The target was a DUF192 domain-containing protein from a Clostridiales bacterium.

Target sequence: MNIPREPLARALTENDEVLFNRVIIAHSFWQKLFGLLPYPPLQPGEAMLLPYTRRVHTFGMRFHIDVGYLDKEGRLLYVETLPPQRLGSFLRAAAHVLEAPKGSLENLPPRSRILFAPLQGETTPRETKSQTGSGVASR

Starting nanobody, numbered sequentially along the chain: QVQLQESGGGLVQPGGSLRLSCAASGSTSGILYTGWYRQPPGKQREWVATIYLNGLIKYADSVKGRFAISRDNAKNTVYLQMNDLKPEDTAVYYCNAEADDTESWGQGTQVTVSS

Folding the sequences together gives this model.
Amino acid sequence: MNIPREPLARALTENDEVLFNRVIIAHSFWQKLFGLLPYPPLQPGEAMLLPYTRRVHTFGMRFHIDVGYLDKEGRLLYVETLPPQRLGSFLRAAAHVLEAPKGSLENLPPRSRILFAPLQGETTPRETKSQTGSGVASR
Amino acid sequence: QVQLQESGGGLVQPGGSLRLSCAASGSTSGILYTGWYRQPPGKQREWVATIYLNGLIKYADSVKGRFAISRDNAKNTVYLQMNDLKPEDTAVYYCNAEADDTESWGQGTQVTVSS
């Protein structure tokens, strides 16, 4: 599966239907370690892709998420809804993990291929959830 | 390495009910999900419902509220309870399952909803 090098992307079906119009791609070790923890709850149409990641957790989170486990080719092999304070499943065949709002994977059959394309345009990175007025980590 | 056998299809009047069964055999301990697809006459196969190993259940929008998928682990069998059947539900219903990165399919069972 081709994973964009950009920090943001779109997720599409094989039929070019938009699944998520704003996907945060966790490229760094720290982004993968913290996942969604620094962020407010995902809005409809948003998701986070954790490339080269087989397992996730929700420790420290305050909301439920849908977790999709993708194979090397981006096929959806397994789905779960994780409450806060849980460790996600481990699947040997998983290569990437997609985190999405609860219910947003509801209509996807198993083995649906999810494609990621660079986000074109003016989308800014999602602001981290912090108490400072400028919470964005950009310099 | 998983073999699947569907049963329970038949002819039923609109508004009626049927229960389909999908019995799994062979190397069943590694099954990640079991689900149902259907192929209406002259149309492509479409997804109906899935039950995952963790018990999570997903339905296609066209069957939500009318169909219920369930699992009996002691019998290695997954069921599809189909209620309030409509002529549009007429199809060959296929069971499938995923184990060890391999997708297995049954041979299908015919469901016909007609007056």
């Amino acid at each position: 599966m081709n994973i964009p090098r950009e920090p943001l992307a779109r997720a599409l079906t094989e039929n070019d239907e938009v699944l998520f119009n704003r996907v945060i791609i966790a490229h760094s070790f720290w982004q993968k370690l913290f996942g969604l923890l620094p962020y407010p709850p995902l809005q409809p149409g948003e998701a986070m892709l954790l490339p080269y990641t087989r397992r996730v957790h929700t420790f420290g989170m305050r909301f439920h998420i849908d977790v999709g486990y993708l194979d090397k080719e981006g096929r959806l092999l397994y789905v779960e809804t994780l409450p806060p304070q849980r460790l996600g499943s481990f699947l040997r065949a998983a290569a990437h993990v997609l985190e999405a709002p609860k219910g947003s994977l509801e209509n996807l059959p198993p083995r649906s291929r999810i494609l990621f394309a660079p986000l074109q345009g003016e989308t800014t990175p999602r602001e981290t959830k912090s108490q400072t007025g400028s919470g964005v980590a950009s310099r | 390495q998983v073999q699947l056998q569907e049963s329970g299809g038949g002819l039923v009047q609109p508004g009626g009910s049927l229960r389909l069964s999908c019995a799994a055999s062979g190397s069943t301990s590694g099954i990640l999900y079991t689900g149902w697809y259907r192929q209406p006459p002259g149309k492509q196969r479409e997804w109906v419902a899935t039950i995952y190993l963790n018990g999570l259940i997903k339905y296609a929008d066209s069957v939500k509220g009318r169909f219920a998928i369930s699992r009996d682990n002691a019998k290695n069998t997954v069921y599809l309870q189909m209620n309030d059947l409509k002529p549009e539900d007429t199809a060959v219903y296929y069971c499938n399952a995923e184990a060890d990165d391999t997708e297995s399919w049954g041979q299908g069972t015919q469901v016909t909803v007609s007056s």

Every structure and every effect on binding described here was computed, not measured.

The first step, N54G in the binder's CDR2, gave a large predicted loss of binding. Asn54 had packed on target Tyr78 and hydrogen-bonded to both Tyr78 and the backbone of target Val79. With glycine, the complex could not be modelled confidently, suggesting that the starting design relied on those contacts. The replacement was dropped.

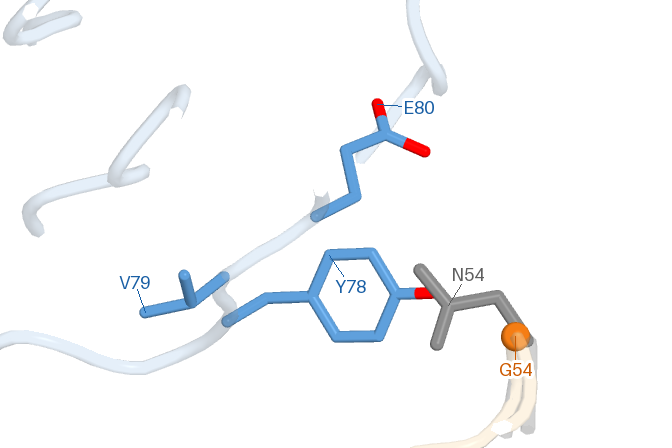
N54G beside target Tyr78, Val79 and Glu80, with the old side chain in gray, the new residue in orange and the target in blue. The close-ups each come from a single predicted structure, whose polar contacts are dashed; the discussion ignores those that don't recur across predictions.

With N54L, recognition of the target was predicted to deteriorate sharply. Again no reliable binding arrangement emerged. Leucine is about the size of asparagine, but its side chain cannot form hydrogen bonds, so bulk alone was apparently no substitute. Asn54 stayed.

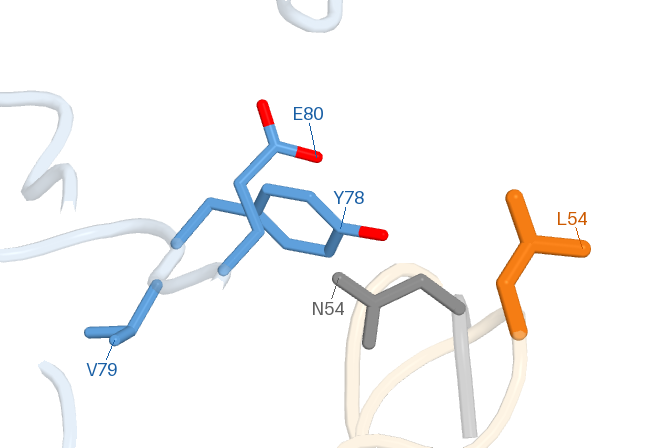
N54L laid onto the earlier design's pose, near target Tyr78, Val79 and Glu80.

When L53R was made in CDR2, predicted binding went up. Arginine lay against target Tyr78 as leucine had, so the local contacts did not explain the gain. Elsewhere, binder Trp47 reached target Pro110, and binder Glu103 formed a salt bridge with target Arg111. This became the best design so far.

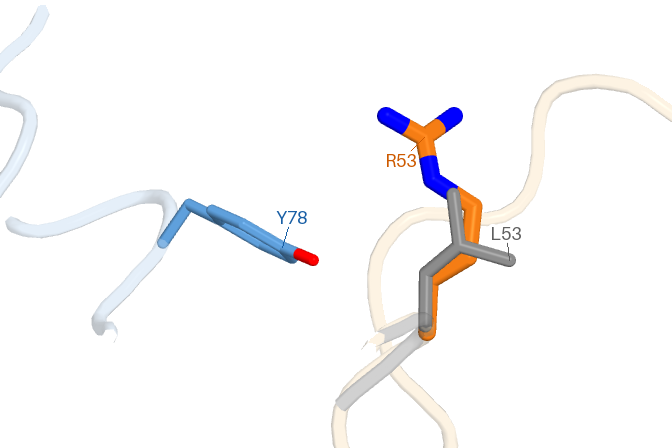
L53R next to target Tyr78.

The CDR3 pair E98S+D101E weakened the modelled interaction. Binder Glu98 had formed a salt bridge with target Arg111, whereas serine made no lasting contact. Binder Asp101 had only grazed the target, but Glu101 paired with target Arg92, and binder Asp100 engaged target Leu91 and Arg92. The lost bridge may have outweighed these additions, although the step did not separate the replacements. Neither was kept.

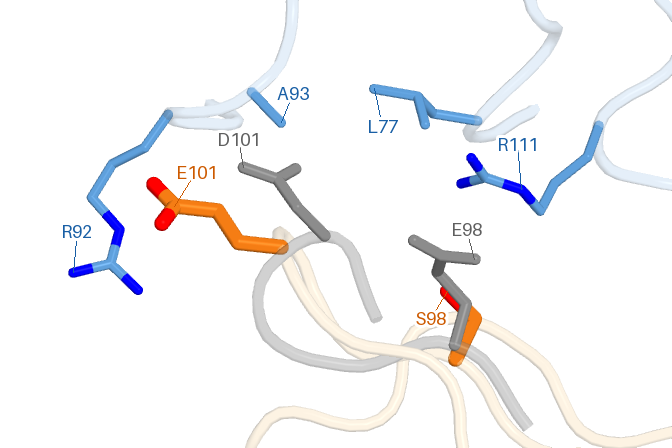
E98S+D101E with target Leu77, Arg92, Ala93 and Arg111.

Computed binding after T50W in CDR2 was weaker. Threonine had rested on target Pro110, and tryptophan covered Pro109 as well. Other contacts shifted, with binder Leu32 leaving target Tyr78, so the large ring may have disturbed the surrounding fit. Thr50 was retained.

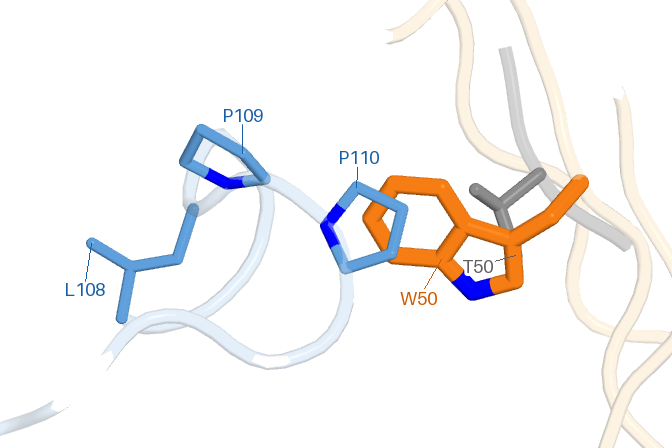
T50W beside target Leu108, Pro109 and Pro110.

For K58N in CDR2, the predicted consequence for complex formation was a large gain. Both lysine and asparagine packed against target Glu106, and binder Trp47 added a contact with target Leu108. A shorter, neutral side chain may have let this target loop settle closer, but the contacts hardly explained the size of the effect. K58N joined L53R in the best design so far.

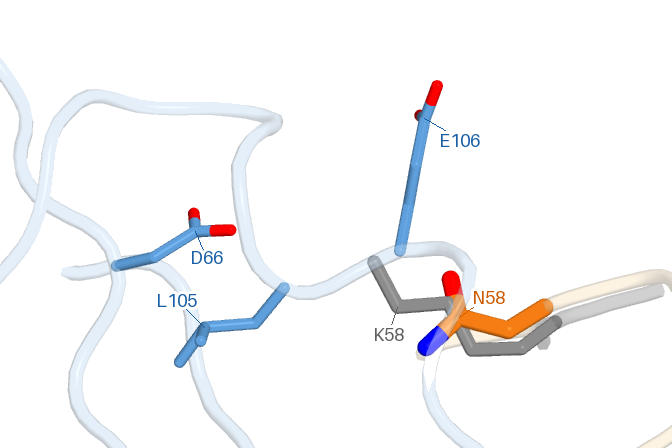
K58N with target Asp66, Leu105 and Glu106.

The prediction for L32A in CDR1 was a large loss. Leucine had spanned target Tyr78 and Leu91, while alanine reached only Tyr78. Binder Asp101 also came close to the like charge of target Asp71. Lost hydrophobic packing on Leu91 was a likely cause, and Leu32 stayed.

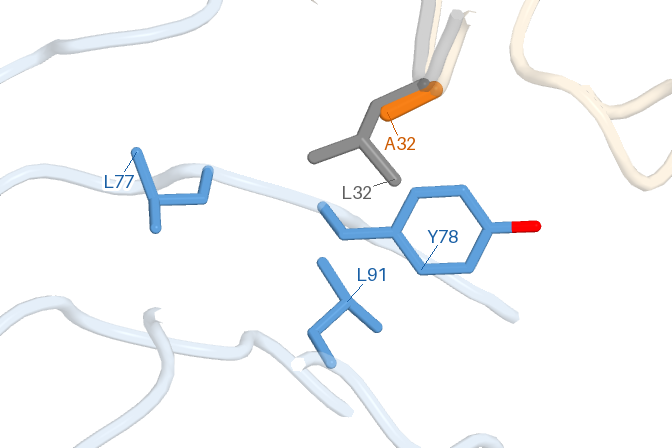
L32A near target Leu77, Tyr78 and Leu91.

With N54G+D101E, recognition of the target was predicted to improve. Of the asparagine's contacts, binder Gly54 kept only the backbone hydrogen bond to target Tyr78. Binder Glu101 packed on target Ala93, which aspartate had merely brushed, while binder Leu56 gained target Glu80 and binder Leu32 lost Tyr78. Both replacements were carried forward, though neither could be credited alone. Each had appeared in a losing step, so the effect of a replacement evidently could depend on the rest of the sequence.

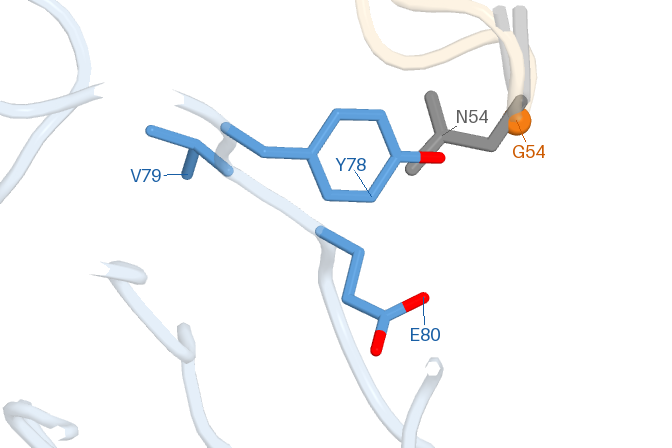
N54G with target Tyr78, Val79 and Glu80.

When Y33L was made in CDR1, predicted binding fell steeply. Tyrosine had lain against target Pro110, but leucine lost that contact and scarcely reached target Leu77. Binder Glu103 also stopped packing on target Arg111. Aromatic rings stack well on proline, which probably explained why another hydrophobic residue was not enough. Tyr33 was kept.

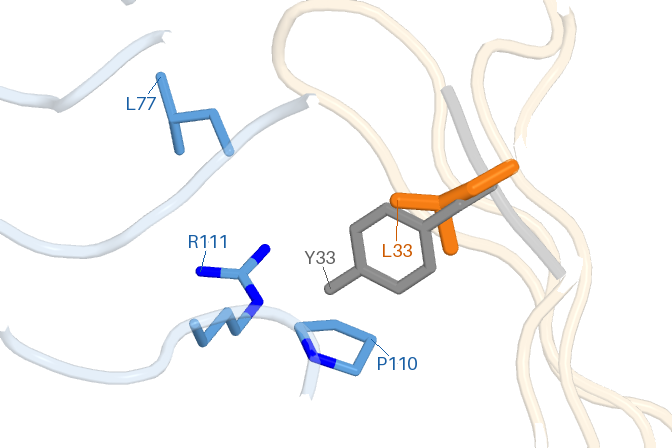
Y33L among target Leu77, Pro110 and Arg111.

Together, L56Y+E101I weakened the computed interaction. In CDR2, Leu56 had touched target Val79 and Glu80. Tyrosine kept both and spread further, hydrogen-bonding to target Asp66 and the backbone of target Glu106. However, binder Lys64 lost its salt bridge to Glu106, and binder Ile101 only skimmed target Ala93 and Arg111. Added contacts thus did not guarantee a better design. The pair was discarded, with the responsible replacement unknown.

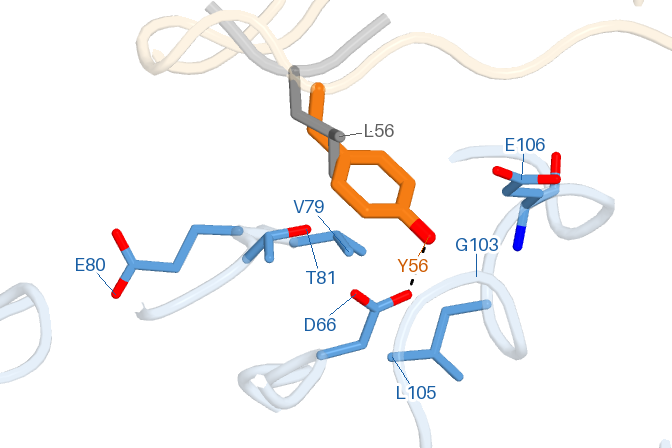
L56Y with target Asp66, Val79, Glu80, Thr81, Gly103, Leu105 and Glu106.

Modelled binding after Y33W+Y59F was about the same. Binder Trp33 preserved the packing on target Pro110 and added target Arg111, consistent with a preference for an aromatic ring here. Position 59 in CDR2 stayed at the fringe of target Glu106 and Asn107, with or without its hydroxyl. The best design so far was unchanged.

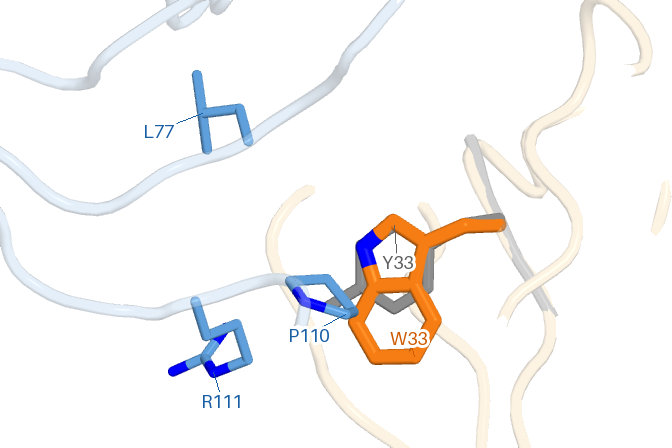
Y33W beside target Leu77, Pro110 and Arg111.

For Y52R in CDR2, the expected consequence for complex formation was a large loss. Tyrosine had packed on Tyr78 and Val79 in a target strand, and with arginine the binder could not be placed reliably. This largely hydrophobic patch probably suited a ring better than a flexible, charged chain. Tyr52 remained.

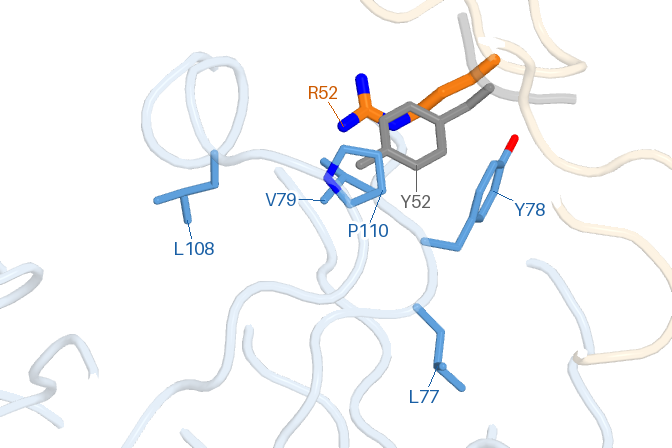
Y52R with target Leu77, Tyr78, Val79, Leu108 and Pro110.

The binding prediction for Y33E was a heavy loss. No convincing complex emerged, so the new contacts were unknown. Glutamate, like leucine, offered no ring to lay on target Pro110, and the nearby positive charge of target Arg111 apparently did not compensate. The replacement was rejected.

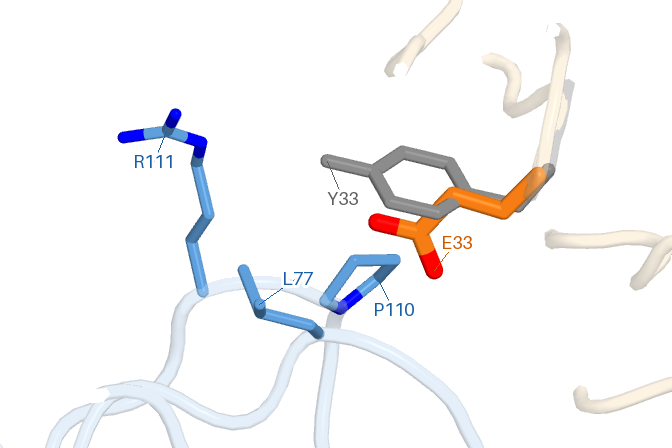
Y33E laid onto the earlier design's pose, near target Leu77, Pro110 and Arg111.

With E101S in CDR3, recognition was predicted to continue essentially unaltered. Glutamate's packing on target Ala93 gave way to glancing contacts with Ala93 and target Arg111, suggesting that neither its length nor its charge was essential. With no clear gain, Glu101 stayed.

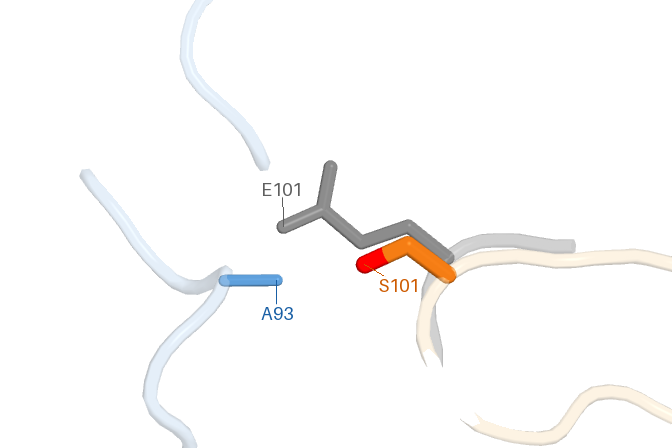
E101S next to target Ala93.

When A99V was made in CDR3, computed binding stayed about level. Neither alanine nor valine held a steady contact with the target, so the extra bulk presumably had nothing to act on. Ala99 was kept.

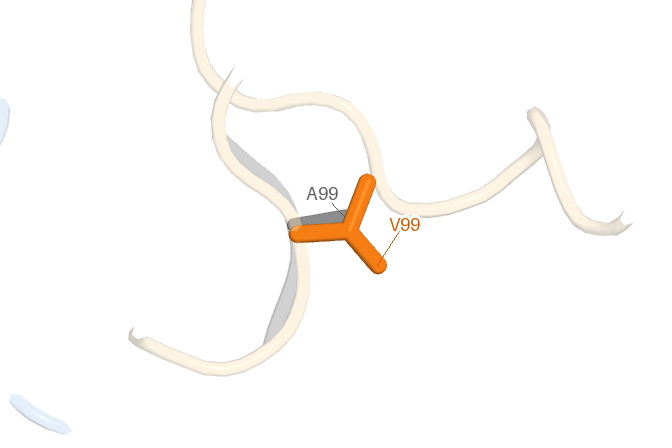
A99V, with no target residue close enough to be drawn.

The replacement N58Q left the predicted interaction much as it was. Glutamine kept the packing on target Glu106 and added a hydrogen bond to the backbone of target Leu105, without evident benefit. Either neutral amide seemed acceptable, and the binder kept Asn58.

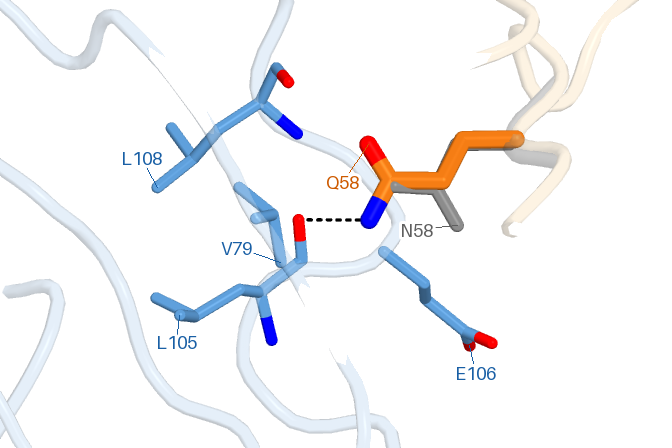
N58Q with target Val79, Leu105, Glu106 and Leu108.

Predicted binding after N58D+E98K was far weaker, and no dependable pose was found. Judging from the earlier contacts, binder Asp58 would have put a negative charge by target Glu106, while binder Lys98 would have turned the salt bridge with target Arg111 into a repulsion. Either or both could have caused the loss, and neither was carried forward.

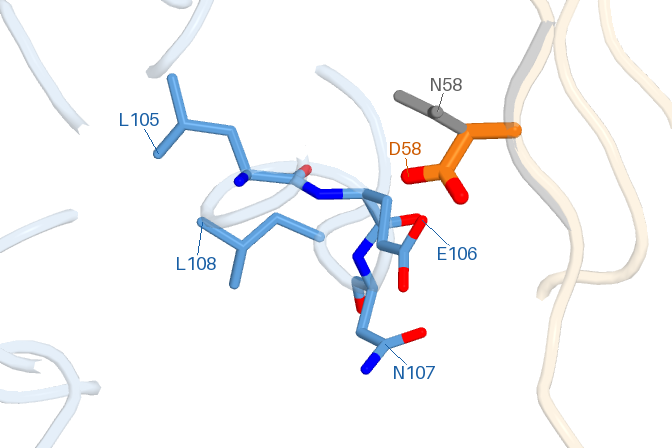
N58D laid onto the earlier design's pose, beside target Leu105, Glu106, Asn107 and Leu108.

For L32I, the computed effect on complex formation was negligible. Isoleucine kept leucine's contact with target Leu91 and also touched target Leu77 and Tyr78. Set beside the alanine result, this suggested that reaching Leu91 mattered more than touching Tyr78. Leu32 was retained.

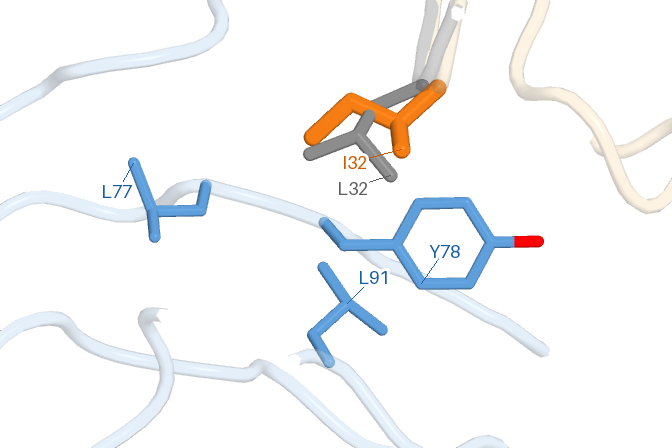
L32I among target Leu77, Tyr78 and Leu91.

The best design overall carried L53R+N54G+K58N+D101E. It was predicted to bind far better than the starting nanobody, and its interface was modelled with confidence.

Final sequence: QVQLQESGGGLVQPGGSLRLSCAASGSTSGILYTGWYRQPPGKQREWVATIYRGGLINYADSVKGRFAISRDNAKNTVYLQMNDLKPEDTAVYYCNAEADETESWGQGTQVTVSS

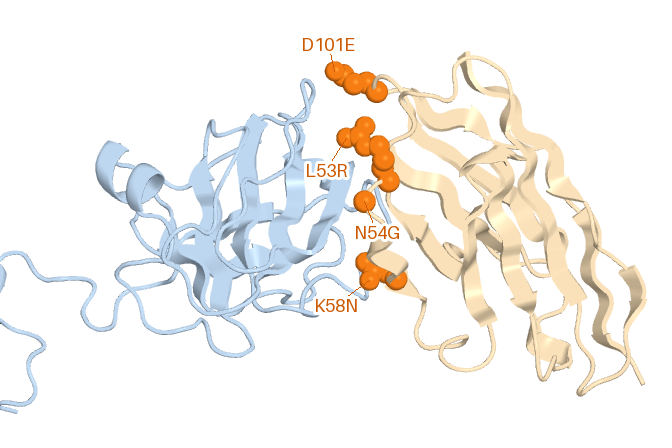
The whole final complex, with the target in pale blue, the binder in pale orange and the side chains that differ from the start as orange spheres.

For this target, the predictions favored a binder that covered both the strand around Tyr78 and Val79 and the loop from Glu106 to Arg111. Packing appeared to call for tyrosine at binder position 52 against the strand, an aromatic ring at 33 against target Pro110, and leucine or isoleucine at 32 to reach target Leu91. Arginine was preferred to leucine at binder position 53, and a neutral amide to lysine at 58. Glycine at 54 kept a backbone hydrogen bond to the strand, but was favored only alongside the other final replacements. The binder's framework contributed too, with Trp47 lying on the loop and Lys64 paired with target Glu106, while Glu98 and Glu103 of CDR3 met target Arg111.

The predictions argued against alanine at binder position 32, leucine or glutamate at 33, tryptophan at 50, arginine at 52 and, in the starting design, leucine at 54. Less certainly, because the replacements came in pairs, they disfavored breaking the salt bridges to target Glu106 and Arg111 or facing those residues with like charges. Binder positions 59, 99 and 101 appeared more forgiving, tolerating phenylalanine, valine and serine respectively.